Student: The target is a DUF1488 domain-containing protein from Pseudomonadota. Its site consists mostly of strands and neighbouring loops.

Target sequence: MHLTRHRTLPSNKTEISFPLLESWNPMTKVATIVAEVNRKRVLCRVSIEVLQEKWGASEEEPMRTVVDNRKALQTAARKVIESEGYEEDGSIIIRSENISSRHEVVYAEPNTVEN

Starting minibinder: MSAEELAEILFRAAKRAVRRAGDPELVEILLLRGRDGLELVSVADANANSITRLMVVEGLSDSEMDEILRLFYRRFRRFYRRYRRRVRRLRRRR

Co-folded model of the target and the binder:
Amino acid sequence: MHLTRHRTLPSNKTEISFPLLESWNPMTKVATIVAEVNRKRVLCRVSIEVLQEKWGASEEEPMRTVVDNRKALQTAARKVIESEGYEEDGSIIIRSENISSRHEVVYAEPNTVEN
Amino acid sequence: MSAEELAEILFRAAKRAVRRAGDPELVEILLLRGRDGLELVSVADANANSITRLMVVEGLSDSEMDEILRLFYRRFRRFYRRYRRRVRRLRRRR
């Protein structure tokens, strides 16, 4: 009688996690973060141009920008994966439009001089 | 083992992977930075489904990882460019 009708079997929905692994390829000027999609690694690529546009990345140390903004990159990657936006080679590309509104805000406290 | 020695070991493994592929455009080499270690992988044919773990180094501080990454990519970039040009020349002669 009192059965839990909204108890459903586990969905075959895409399982996405993000191991803390990233890299920068100076030859292609592309950074990579790693996703695991249904226990298989998926490379999530983002160009230096996007990192510069969104967060002012330096070509000298682009990995710092990736690490500092990892959550934003992961959120963008998840959206692309969930929409099945894979490239022909099975990777995904994080483009400017995949990264939502600016999340790195320079806070100015009252009476603080900007530098 | 110093950051320079570790970078050299990683570099040699990366070179072997490129040479085994025979065409450097058929494999991408990534040195992944983790929380306290580095993972060298090759990605064959640029397909994400063909990721091979070549070497793992653990127990590294942030500064050690940064230094190893810098040394590794400095060496690997130089090697990769020369090797790619060599392969292109050989294909033209055929």

How are the variants compared?

Tutor: Each trial makes a substitution in the template, the best design so far, and is judged against it. All structures and effects on binding here come from computation, not measurement.

Student: The first trial is Y80L. Binder Tyr80, in the second helix, rests against target Met27. What happens?

Tutor: Predicted binding is reduced, so the template stays. Leucine still reaches Met27, but the broader aromatic ring probably suits that methionine better.

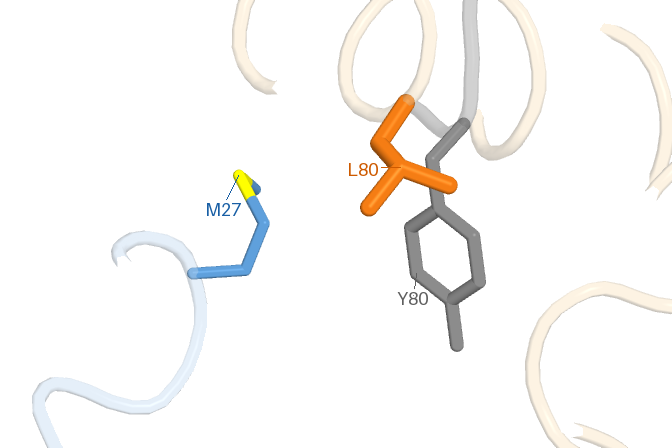
Y80L beside target Met27, with the old side chain gray, the new one orange and target residues blue. Only one of the repeated predictions is pictured each time, with dashes for its possible hydrogen bonds; a bond that most other predictions lack is treated as absent in the text.

Student: What about A46K? This binder loop alanine just grazes target Asp89.

Tutor: Predicted binding is essentially unchanged, and alanine stays. The lysine finds no lasting partner on the target, despite Asp89's opposite charge.

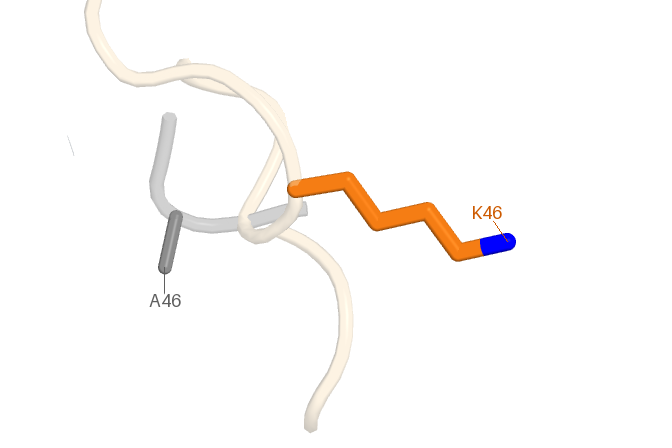
A46K, with the old binder overlaid on the new pose and no target residue near enough to draw.

Student: N49S shortens a binder loop residue that lies against target Lys40 and hydrogen-bonds to it.

Tutor: That leaves predicted binding about the same, and the template too. Serine loses Lys40 and only brushes target Asp89, which binder Asp45 now approaches. The Lys40 contact seems dispensable.

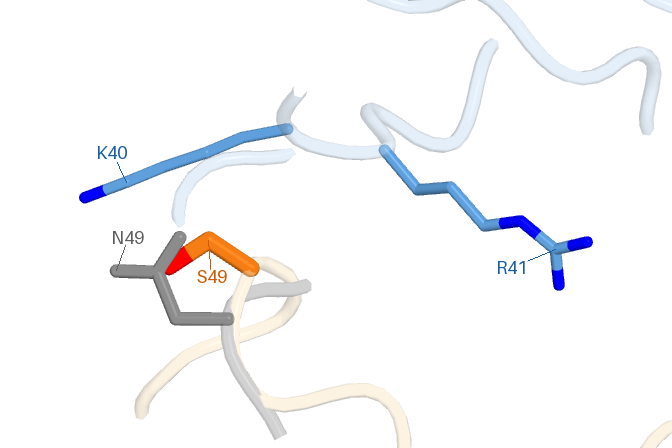
N49S with target Lys40 and Arg41.

Student: And R33E? Binder Arg33, in the first strand, makes a backbone-to-backbone hydrogen bond with target Glu22 and touches target Met63.

Tutor: Predicted binding is greatly reduced. The backbone bond survives, but the Met63 contact goes, binder Leu32 loses target Leu21, and binder Asp45 nears target Asp89. Repulsion between the new glutamate and Glu22 is a plausible cause.

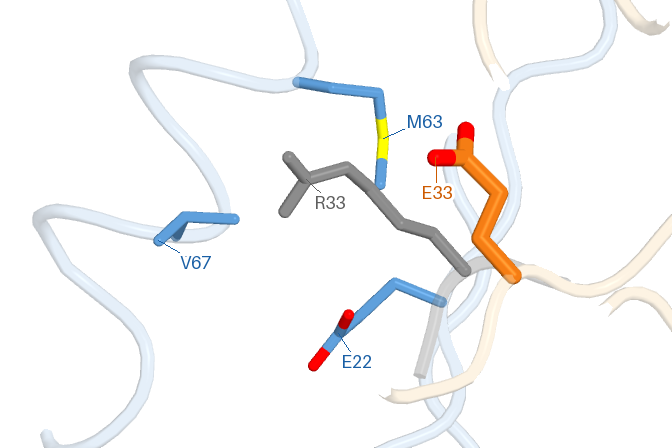
R33E with target Glu22, Met63 and Val67.

Student: R33V replaces the same arginine, beside target Glu22 and Met63, with valine.

Tutor: Predicted binding is improved, and this becomes the template. Valine keeps the backbone bond, though not the Met63 contact here, and binder Ala48 settles against target Asp89. Beta-branched residues favor strands, so valine may steady the pairing.

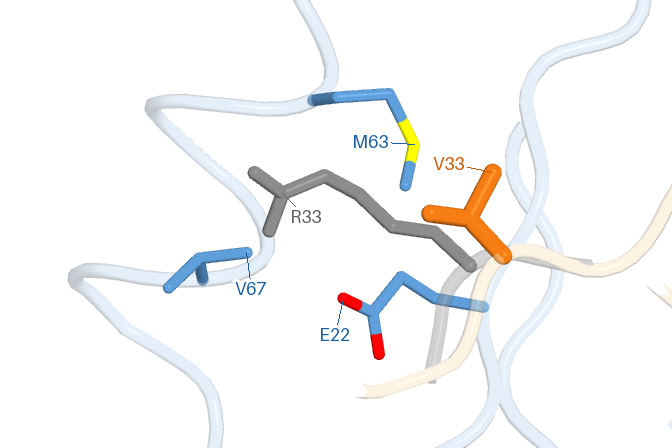
R33V with target Glu22, Met63 and Val67.

Student: What does I51S do? Binder Ile51, in the third strand, sits against target Arg41 and Leu43.

Tutor: It sharply reduces predicted binding. Serine only skims Arg41 and misses Leu43, probably leaving a nonpolar patch uncovered.

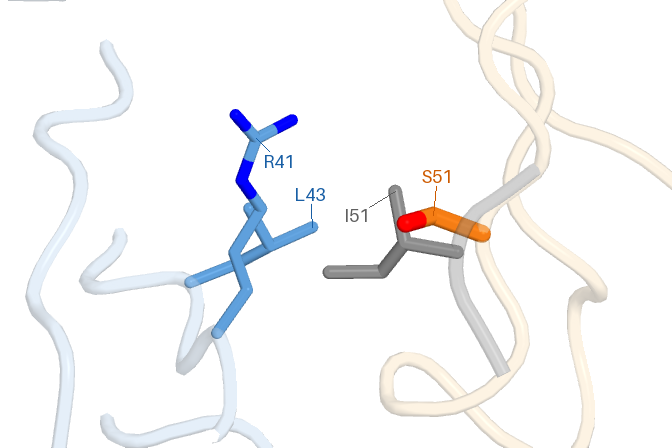
I51S with target Arg41 and Leu43.

Student: Next is L32P, in the binder's first strand, where leucine contacts target Leu21 and Val34.

Tutor: Predicted binding is greatly reduced, and the binder cannot be placed reliably. Proline lacks an amide hydrogen and restricts the backbone, so it may distort the strand beside its pairing with target Glu22, as well as losing leucine's fit.

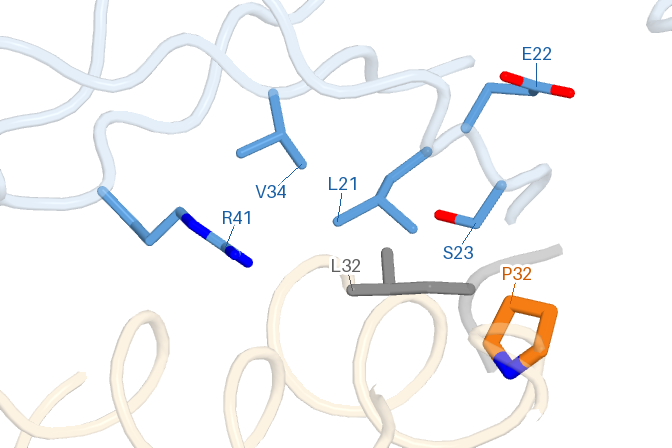
L32P with target Leu21, Glu22, Ser23, Val34 and Arg41.

Student: E28D shortens binder Glu28, which forms a salt bridge from the first strand to target Arg45.

Tutor: The reduction in predicted binding is large. Aspartate hydrogen-bonds to target Asn25, but the salt bridge is gone, and binder Ala48 no longer rests against target Asp89. The same charge apparently needs glutamate's extra reach.

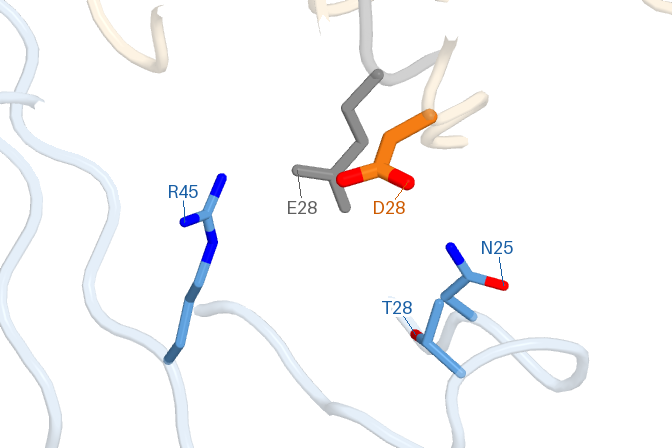
E28D with target Asn25, Thr28 and Arg45.

Student: How about Y73W? Binder Tyr73, in the second helix, leans on target Pro26.

Tutor: This improves predicted binding, making the template R33V+Y73W. Tryptophan spans target Asn25, Pro26 and Met27, so its larger ring system likely buries more of that surface.

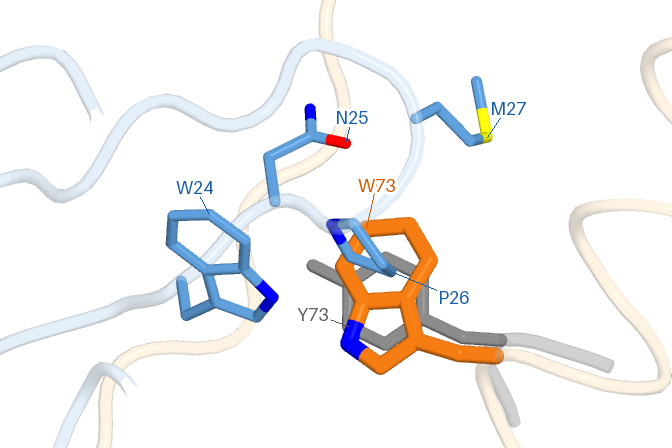
Y73W with target Trp24, Asn25, Pro26 and Met27.

Student: V33R restores arginine where binder Val33 pairs with the backbone of target Glu22.

Tutor: Predicted binding is about unchanged, so valine stays. Arginine makes the same backbone bond. Valine's earlier advantage does not show alongside binder Trp73, and the contacts do not say why.

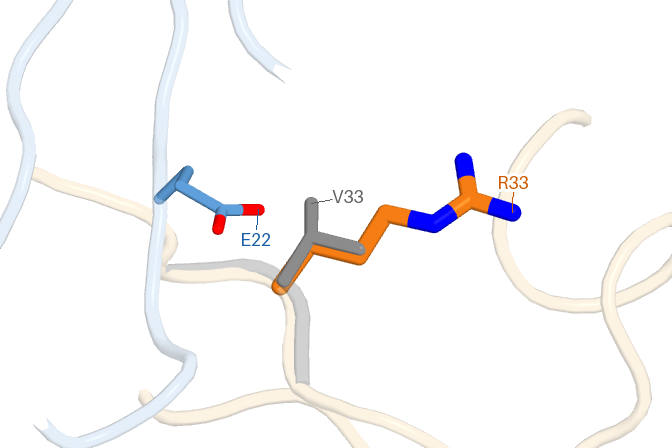
V33R with target Glu22.

Student: D45K reverses the charge of binder Asp45, a loop residue in marginal contact with target Asp89.

Tutor: Predicted binding is improved, and Lys45 joins the template. It too only grazes Asp89, with no salt bridge. The gain may come from exchanging repulsion for longer-range attraction.

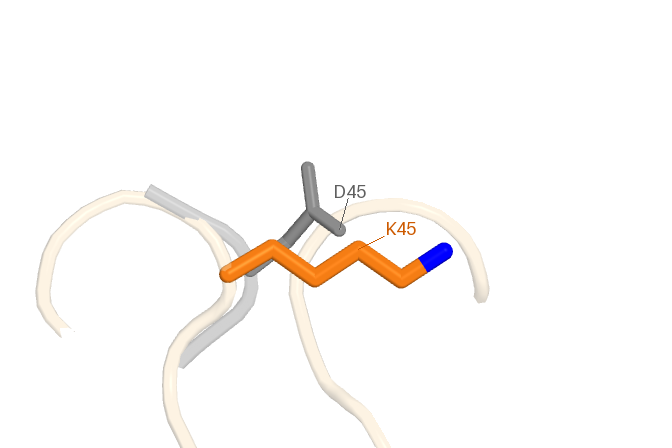
D45K, with no target residue near enough to draw.

Student: E28K also reverses a charge. Binder Glu28 currently hydrogen-bonds to target Asn25 and bridges to target Arg45.

Tutor: Here predicted binding is greatly reduced, with no dependable bound arrangement. Lysine would face a positive arginine. Together with E28D, this suggests that both negative charge and length matter.

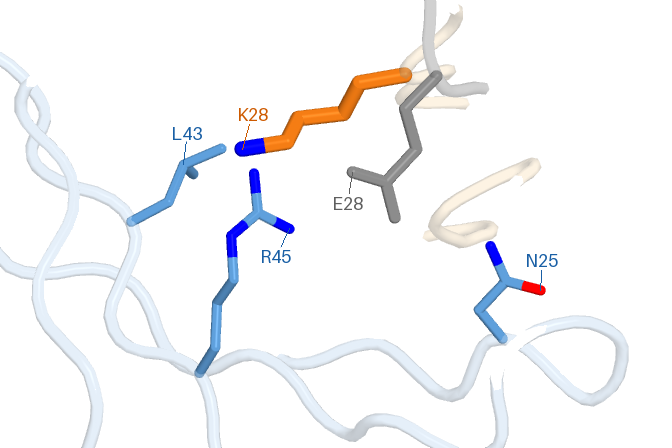
E28K overlaid on the earlier design's pose, with target Asn25, Leu43 and Arg45.

Student: What about R53L? Binder Arg53, in the third strand, lies near the like charge of target Arg41.

Tutor: Predicted binding is strongly reduced, and the binder's placement becomes uncertain. The contacts do not explain this, since removing a like charge would be expected to help. Arg53 might support the binder's own structure.

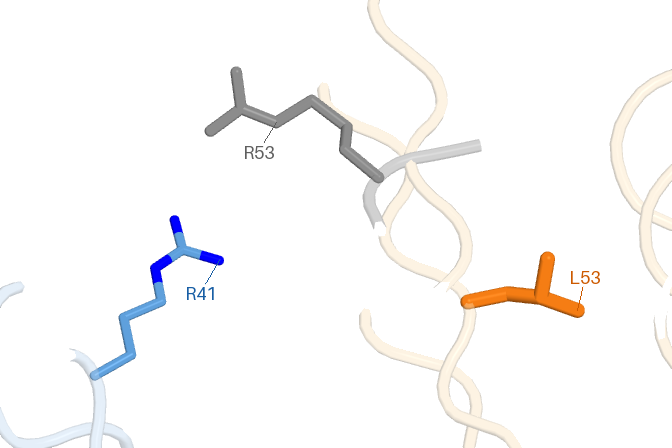
R53L overlaid on the earlier design's pose, with target Arg41.

Student: L32F enlarges binder Leu32, which in this template only brushes target Glu22, Ser23, Val34 and Arg41.

Tutor: There is a large reduction in predicted binding, and no trustworthy model of the complex. A rigid ring may not fit the space that leucine occupies.

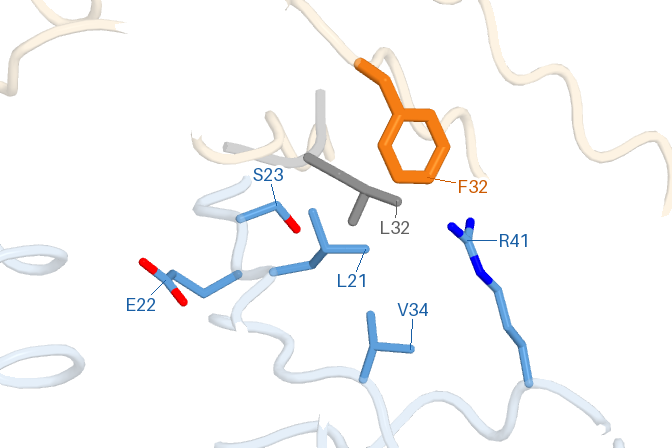
L32F overlaid on the earlier design's pose, with target Leu21, Glu22, Ser23, Val34 and Arg41.

Student: And L32Q, putting a polar side chain among those same light contacts?

Tutor: Predicted binding is again greatly reduced, without a reliable placement. Glutamine may be costly to bury. With proline and phenylalanine, it suggests that this position needs leucine's shape and nonpolar character, perhaps partly for the binder's fold.

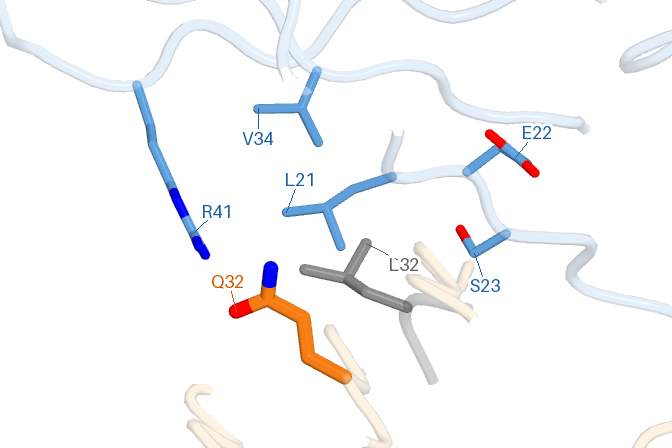
L32Q overlaid on the earlier design's pose, with target Leu21, Glu22, Ser23, Val34 and Arg41.

Student: L54A trims binder Leu54, a third-strand residue with no persistent target contact.

Tutor: Predicted binding is effectively unchanged, and leucine stays. Alanine makes no lasting contact either, so this side chain probably lies outside the interface.

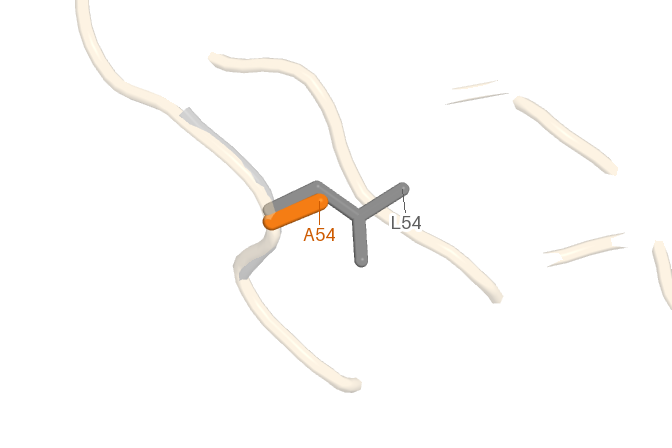
L54A, with no target residue near enough to draw.

Student: N49Q lengthens binder Asn49, whose contacts are now only faint ones with target Arg41, Asp89 and Gly90.

Tutor: Predicted binding holds about level, so asparagine stays. Glutamine lies against Gly90 and hydrogen-bonds to its backbone. An exposed bond may merely replace one with water, which also fits the indifference to serine.

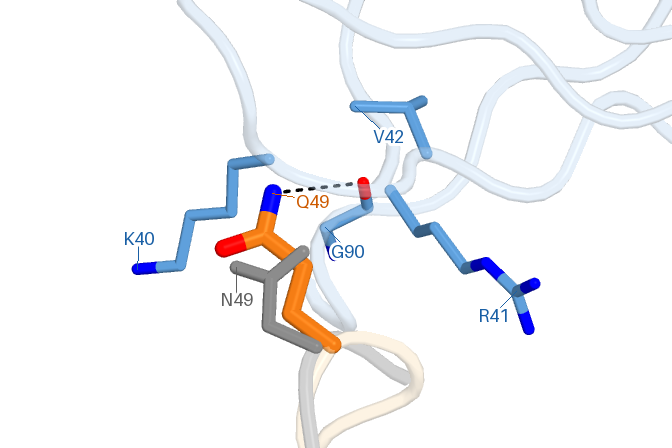
N49Q with target Lys40, Arg41, Val42 and Gly90.

Student: Which design is best overall?

Tutor: It is R33V+D45K+Y73W. Its predicted binding is greatly improved over the start, and its interface is modelled with confidence.

Final sequence: MSAEELAEILFRAAKRAVRRAGDPELVEILLLVGRDGLELVSVAKANANSITRLMVVEGLSDSEMDEILRLFWRRFRRFYRRYRRRVRRLRRRR

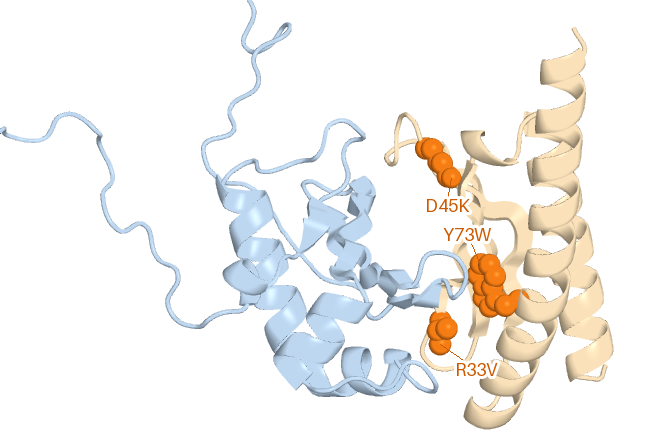
The whole final complex, with the target pale blue, the binder pale orange and the side chains of R33V+D45K+Y73W as orange spheres.

Student: So what does this target want from a binder?

Tutor: The predictions favor a strand that pairs with the backbone of target Glu22 through binder position 33. Valine serves there, touching target Met63 in the final model, and arginine can match it. On that strand they also favor Glu28, long enough to reach target Arg45, and Leu32, however light its contacts look.

They favor nonpolar cover for target Leu43, supplied by binder Ile51 alongside the untested Leu30 and Val43. Around target Pro26 and Met27, they prefer large aromatics, binder Trp73 and Tyr80. Near target Asp89, whose backbone pairs with binder Ala48, they prefer lysine to aspartate at binder position 45. Binder positions 46, 49 and 54 tolerate the substitutions tried.

On the binder, the predictions argue against shortening Glu28 or reversing its charge, placing glutamate at 33, making Ile51 small and polar, or putting proline, phenylalanine or glutamine at 32. They also favor keeping Arg53 over leucine, even though its charge looks out of place.